Side-chain swaps in a minibinder against a bleomycin resistance protein

An arginine, set beside a phenylalanine on a β-strand, is the most distinctive residue of the site considered here on the bleomycin resistance protein of an unclassified Leptolyngbya. Around it, strands and loops present a mixture of hydrophobic, polar and charged side chains to a helical minibinder of 79 residues. Every structure and every effect on binding described here comes from computation rather than experiment.

The target sequence is: MIASDRPFQITALSPILSVADVERAIAFYCDYLGFTQRFLMPDTSYGIVELQGHPLHLSRPEDPSILVPAQNQSCIYIAVTGIEALWAQIEAAKPPTRVFPLSDRPWGMKEFGVIDPDGCLIRVGEAS

The starting binder is: SREEEQKILANAFRYAMRYKRAKRAGDEEKAREALEKAYEYAVELHKVSPMFFEDFQTMAAGMVADPEFMSIFRRAEQQ

Here is the predicted structure of the unmutated complex.
């Protein structure tokens, strides 16, 4: 019923994060979160990383005053299967930023979190 | 090749930013020229890399956010 009544389809959902340093952000997502670099502008003003074909865009703003480093004000939620295997890989990589270790949550999810260098919370979850 | 596709995408992004800057400066002739170049690259991306075509559309929506510019994607899809 709901699917047959829907007048629209989502064709893509692509976050764009403002970052202070695009190359640093790419290295973080690739080295610690298992992303792969998809694209980097020669002037390093813009980059794209991906995980299993899901892109994350990284932009260095022309006006750096729009950068507001704030933990937990903005986050990306990544729903997965196999979260224990993913967590084992991330834990072994030892990201240098704040990490919220894998745990069971009271709302029926198993979750972990990692803060990126610009203060964005990357939250990862799987239904228990 | 992926390297060739990345060069096309890099040029597409470059002309999108030229358009944005020309519009801010009120230079309509440069804006028109950048728009046509960005359109040419959008057509090429649509043919060779649906992934990078979508990436370019996302960048343009986020960085340029201009109705005239965004029309190039529908036009390119009709090629």
């Amino acid at each position: 019923m709901i699917a047959s009544d829907r007048p629209f389809q989502i064709t893509a959902l692509s976050p764009i994060l403002s970052v202070a340093d695009v190359e640093r952000a790419i290295a973080f997502y690739c080295d610690y979160l298992g992303f792969t670099q998809r694209f980097l502008m020669p002037d390093t003003s813009y980059g794209i990383v991906e995980l299993q074909g899901h892109p994350l865009h990284l932009s260095r703003p022309e006006d750096p005053s729009i950068l507001v480093p704030a933990q937990n004000q903005s986050c990306i939620y990544i729903a997965v299967t196999g979260i224990e295997a993913l967590w084992a890989q991330i834990e072994a990589a030892k990201p240098p930023t704040r990490v919220f270790p894998l745990s069971d949550r009271p709302w029926g999810m198993k979750e972990f979190g990692v803060i990126d260098p610009d203060g964005c919370l990357i939250r990862v979850g799987e239904a228990s | 090749s992926r390297e060739e596709e990345q060069k096309i995408l890099a040029n597409a992004f470059r002309y999108a930013m030229r358009y944005k800057r020309a519009k801010r400066a009120g230079d309509e002739e440069k804006a028109r020229e950048a728009l046509e170049k960005a359109y040419e690259y959008a057509v090429e991306l649509h043919k060779v890399s649906p992934m990078f075509f979508e990436d370019f559309q996302t960048m343009a929506a986020g960085m340029v956010a201009d109705p005239e510019f965004m029309s190039i994607f529908r036009r390119a899809e009709q090629q």

The binder meets the site with its first and third helices. Helix 1 lies over the target's F39 and the loop that follows, while helix 3 crosses the target's I16, R38, Y46, I48 and H57. Each step applies one or more swaps to the baseline, the best design up to that point, and is judged against it.

The first step, M63→F in helix 3, likely ties with the baseline on binding. Methionine rests against the target's Y46, whereas phenylalanine lies against its E62, and binder T58 gains a contact with target S14. The ring seems to exchange one contact for another of similar worth, and methionine stays.

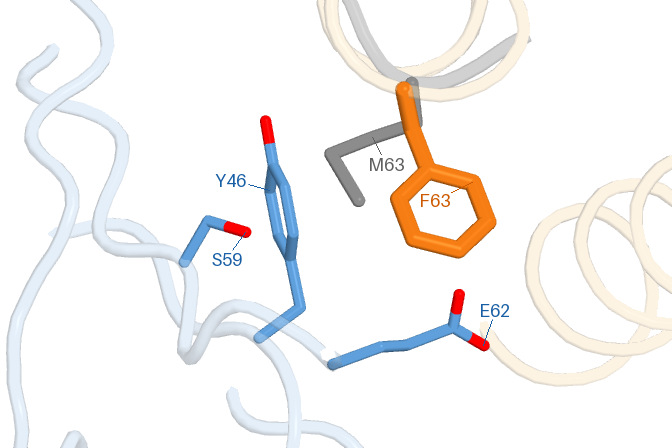
M63→F near target Y46, S59 and E62, with the old side chain in gray, the new one in orange and target residues in blue. Only one of the repeated predictions is pictured each time, with dashes for its possible hydrogen bonds; the description keeps to bonds found in a majority of the models.

With Q6→Y in helix 1, predicted binding is on par with the baseline. Both side chains touch target F39, but the hydrogen bond to the target backbone moves from R38 to L40. Binder D55 also gains a hydrogen bond to target H57. Tyrosine's hydroxyl plausibly stands in for the glutamine amide, and the swap is not adopted.

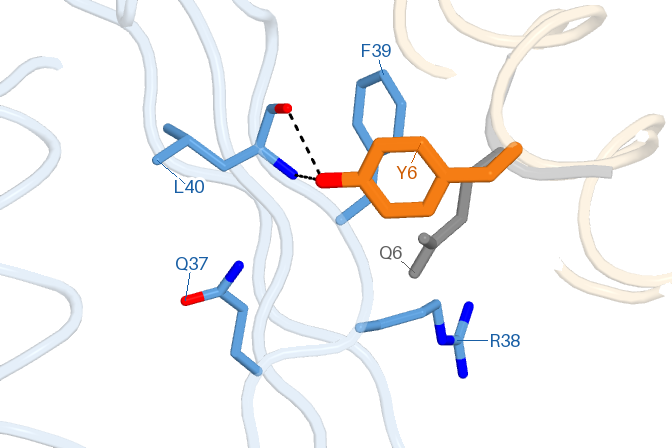
Q6→Y beside target Q37, R38, F39 and L40.

Modelling D55→E in helix 3 suggests much poorer binding. The aspartate forms a salt bridge with target R38 and fits against target I48 and H57. The glutamate variant cannot be placed reliably, so it is only an inference that an extra methylene is too much for this space. Aspartate is retained.

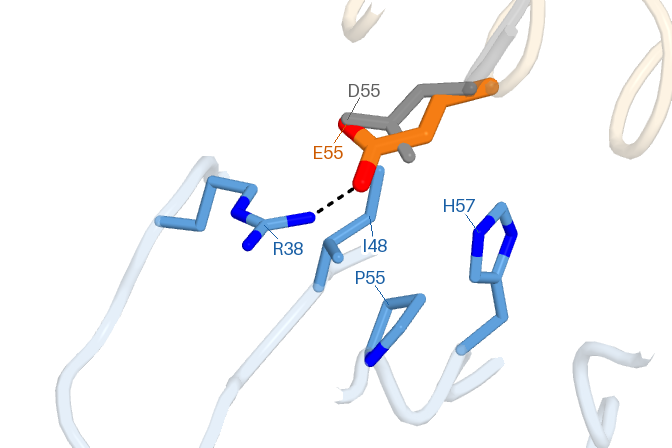
D55→E among target R38, I48, P55 and H57.

The F13→M variant, altered in helix 1, is expected to bind the target better. Phenylalanine touches target F39, M41 and Y46, while methionine keeps only M41, but binder M59 now reaches target F39 and M41. Replacing a rigid ring with a flexible chain may let neighbouring hydrophobic groups settle together more closely. This design becomes the baseline.

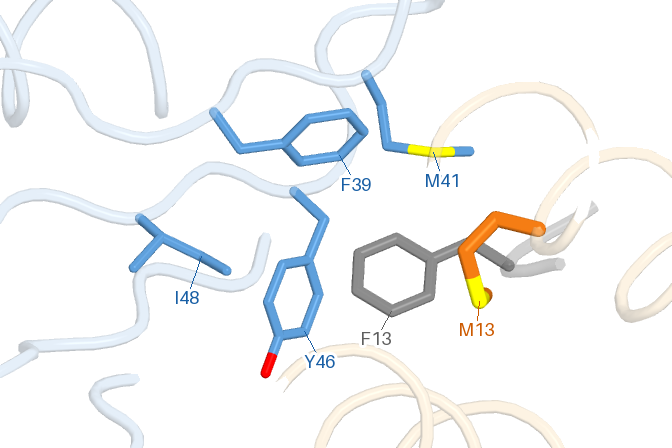
F13→M with target F39, M41, Y46 and I48.

The M63→K variant looks, in the model, like a better binder than the baseline. Lysine preserves the contact with target Y46 and adds a hydrogen bond to the backbone of target R60. Its amino group is a donor that neither methionine nor phenylalanine offers, which may explain the gain. The swap is carried forward.

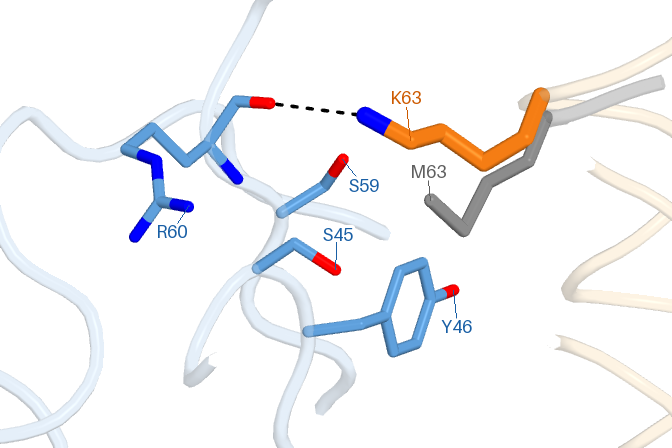
M63→K with target S45, Y46, S59 and R60.

Q78→A, in helix 4, is predicted to leave binding unchanged. Neither residue makes lasting contact with the target, so shortening the side chain presumably removes nothing the interface uses. The baseline keeps its glutamine.

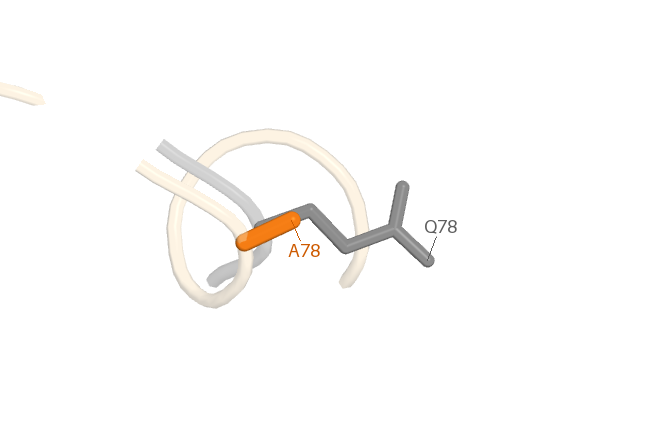
Q78→A, with no target residue near enough to be drawn.

Against the baseline, G62→A/V64→D is a predicted win on binding. In helix 3, where glycine has no steady contact, alanine sets its methyl group against target I16 and Y46, although binder K63 loses its contact with that tyrosine. Binder position 64, in a loop, does not engage the target as either valine or aspartate. Alanine may fill a small gap and steady the helix, but the swaps are not tested separately and neither can take the credit. Both enter the baseline.

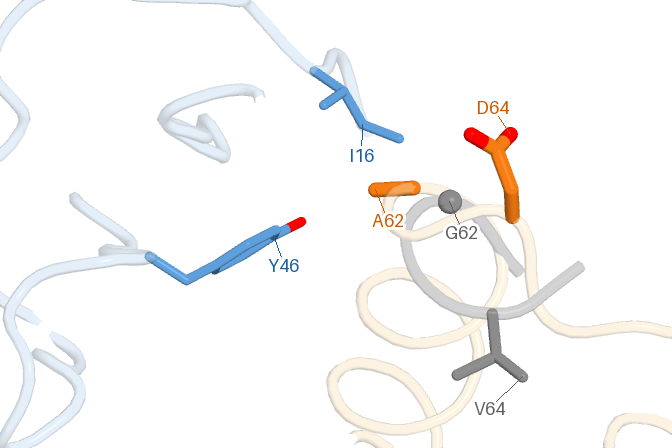
G62→A/V64→D with target I16 and Y46.

With A10→M in helix 1, the modelled binding is looser than the baseline's. Methionine touches the same target residues as alanine, F39 and P42, and binder R2 gains a salt bridge with target E50. These contacts do not explain the loss, though the larger side chain may crowd a close approach. Alanine remains.

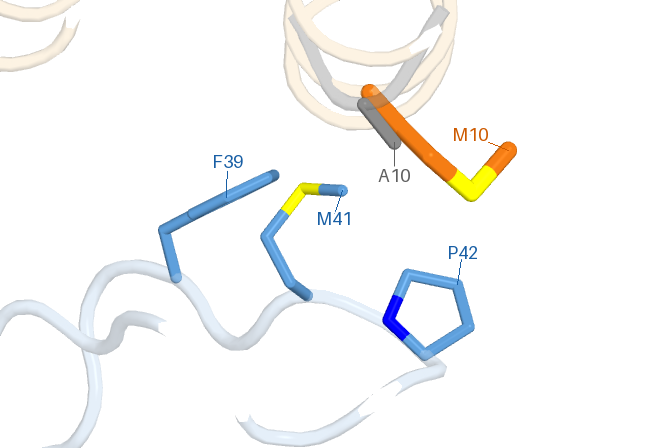
A10→M beside target F39, M41 and P42.

The calculation for R24→S in helix 1 suggests unchanged binding. Arginine forms a salt bridge with target E62, and the short serine has no stable partner on the target. The bridge apparently contributes little, as is common when water competes for charged groups. The baseline stands.

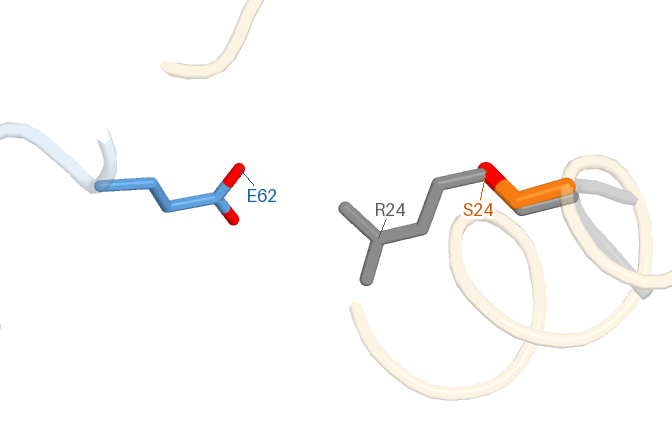
R24→S near target E62.

The R24→N variant is expected to bind about as well as the baseline. Asparagine likewise gives up the bridge to target E62 without replacing it, supporting the view that this charge pair is dispensable. The swap is not kept.

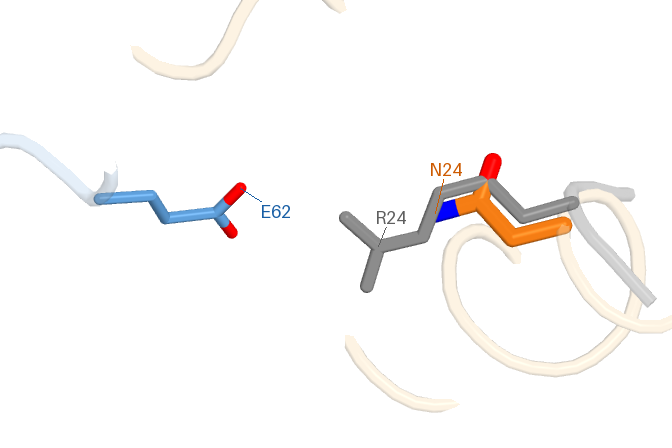
R24→N near target E62.

D55→E, now applied to the updated baseline, looks like a far worse binder in the prediction. Here the aspartate pairs with target R38, touches I48 and H57, and hydrogen-bonds to that histidine. Glutamate keeps the salt bridge and the I48 contact but loses H57 altogether. Binder Q6, A10 and T58 also lose packing contacts, and binder R2 approaches both the target's E50 and its like-charged R38. The charge evidently needs to come on a short side chain, so aspartate stays.

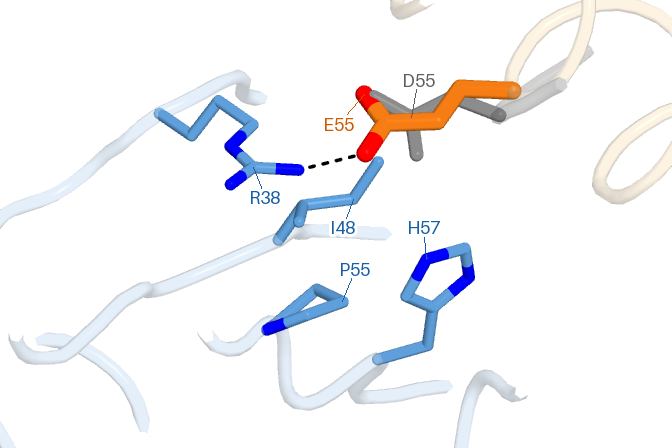
D55→E on the updated baseline, with target R38, I48, P55 and H57.

Q6→L is predicted to weaken binding greatly. Leucine cannot make glutamine's hydrogen bond to the backbone of target R38, and only grazes R38 and F39. Binder A10 leaves target F39 and P42, and binder D55 no longer rests on target H57, despite new contacts from binder R2 and M13. Since tyrosine bonds to the backbone and is tolerated, a hydrogen bond here probably helps to locate helix 1. Glutamine is retained.

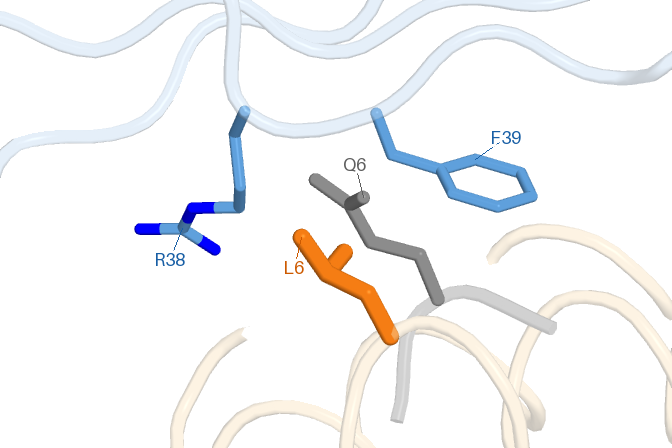
Q6→L beside target R38 and F39.

Against the baseline, L9→I/A62→I loses heavily on computed binding. In helix 1, isoleucine still touches target F39, and in helix 3 it still touches target I16 and Y46. Elsewhere, binder Q6 and A10 lose their packing against target F39, and A10 also leaves P42, while binder M17 and E54 find new partners. Branching close to the backbone at either position could shift the helices, but the two effects cannot be separated. Neither swap is kept.

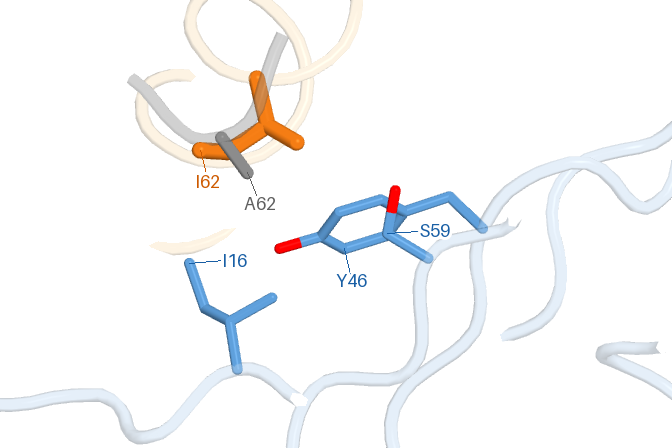
A62→I with target I16, Y46 and S59.

With D55→P, predicted binding is far looser than the baseline's. The variant yields no dependable bound structure, so its contacts cannot be read. Proline lacks the carboxylate that engages target R38 and H57 and also tends to disrupt helices, and either property could be responsible. The swap is discarded.

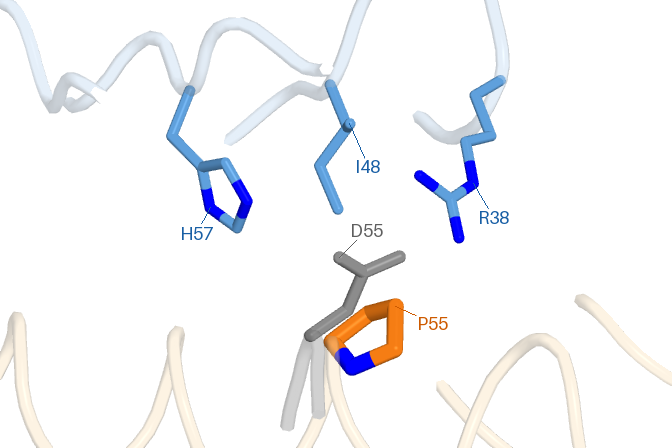
D55→P among target R38, I48 and H57.

Modelling L9→M suggests poorer binding. Methionine, like leucine, touches target F39, but binder Q6 and A10 no longer lie against that ring, and A10 loses target P42. New contacts from binder R2, M13 and M17 apparently fail to compensate. The same losses accompany the pair containing L9→I, which hints that leucine's shape helps to seat helix 1. Leucine stays.

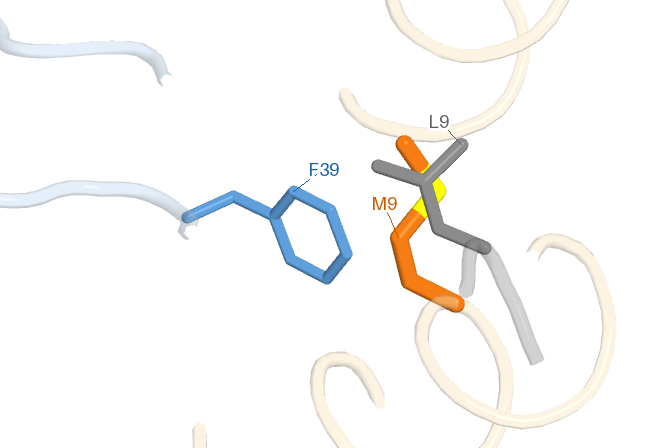
L9→M beside target F39.

The D55→Y variant is expected to bind the target much worse. Tyrosine lies against target I48 and P55, giving up the salt bridge to R38 and the hydrogen bond to H57. Binder M51 and F52 also part from target R38, while binder R2 brings a positive charge near it. A large neutral ring seems unable to replace a compact acid, and the baseline is unchanged.

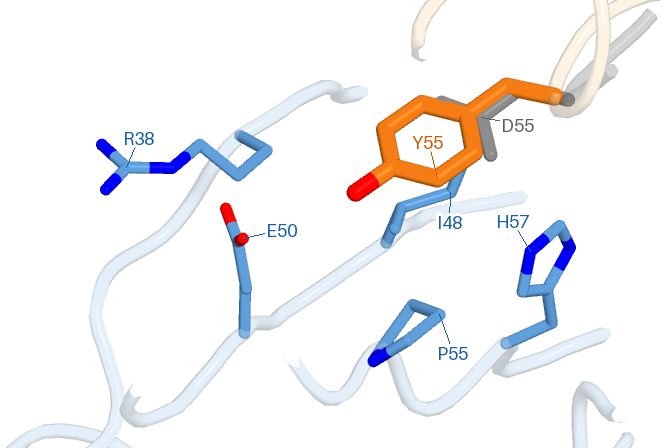
D55→Y among target R38, I48, E50, P55 and H57.

The L9→W/K63→R variant looks, by calculation, like a far worse binder than the baseline. Tryptophan still touches target F39, but binder Q6 and A10 lose the same packing as with the other replacements of L9. Arginine trades lysine's hydrogen bonds to target S59 and the R60 backbone for a hydrogen bond to S45 and contact with Y46. Binder M13, M17 and M59 gain contacts, seemingly to little effect. Either swap could contribute to the loss, and both are dropped.

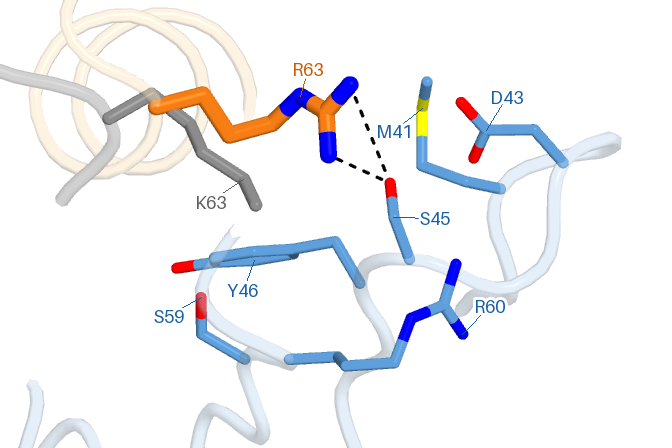
K63→R with target M41, D43, S45, Y46, S59 and R60.

R24→K is predicted to leave binding about where it is. Although lysine keeps the positive charge, it does not hold the salt bridge with target E62, and binder E54 loses contact with target A12. The result agrees with those for serine and asparagine, and arginine remains.

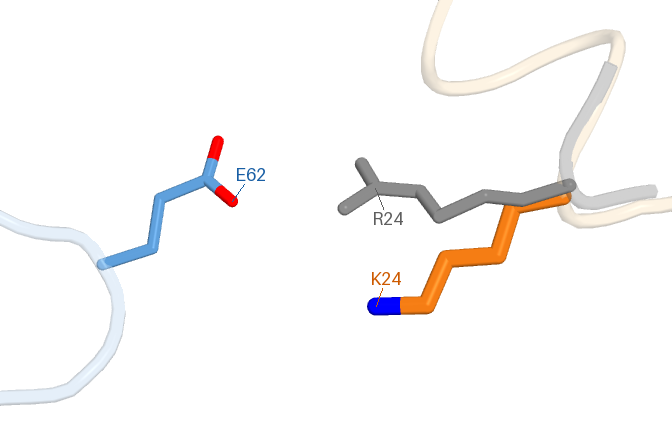
R24→K near target E62.

Against the baseline, E54→Q in helix 3 is a predicted tie. Acid and amide both rest on target A12, whose methyl group presumably responds more to shape than to charge. The swap is not adopted.

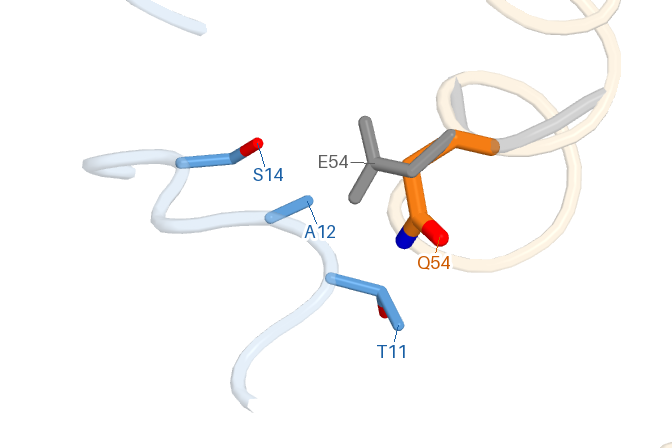
E54→Q with target T11, A12 and S14.

The best design overall carries F13→M/G62→A/M63→K/V64→D. It is predicted to bind far better than the starting design, and its interface is modelled with confidence.

Its sequence is: SREEEQKILANAMRYAMRYKRAKRAGDEEKAREALEKAYEYAVELHKVSPMFFEDFQTMAAAKDADPEFMSIFRRAEQQ

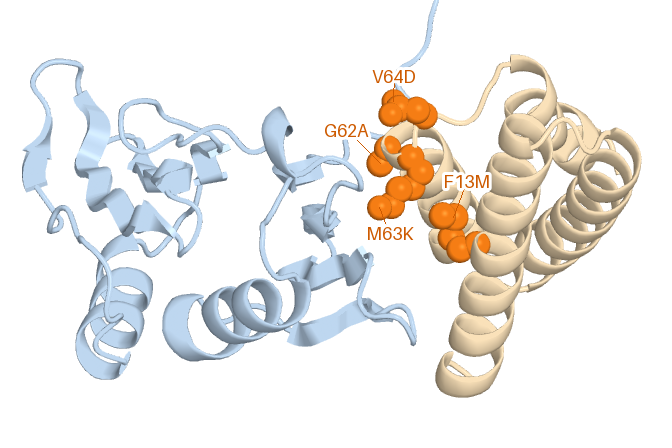
The whole final complex, with the target in pale blue, the binder in pale orange and the side chains that differ from the start as orange spheres.

For this target, the predictions favor a short acid at binder position 55, where aspartate engages target R38 and H57 together while resting on I48. Glutamate, proline and tyrosine all carry large predicted penalties there. Around target F39, they favor a side chain able to hydrogen-bond to the target backbone at binder position 6, either glutamine or tyrosine, with leucine at 9 and a small alanine at 10. Leucine at 6 and methionine at 9 or 10 are best avoided, as are the pairs L9→I/A62→I and L9→W/K63→R.

The predicted gains lie around the target's M41, Y46 and R60. They come from a flexible methionine in place of phenylalanine at binder position 13, a lysine at 63 that reaches the target backbone, and an alanine at 62, tested only together with aspartate at 64. Binder M51, F52, T58 and M59 supply further packing, and K20 a salt bridge, but their preferences are untested. Binder positions 24, 54 and 78 are indifferent to the swaps tried. Above all, the models favor a binder that keeps its aspartate against the target's arginine and histidine, and its first helix seated closely over F39.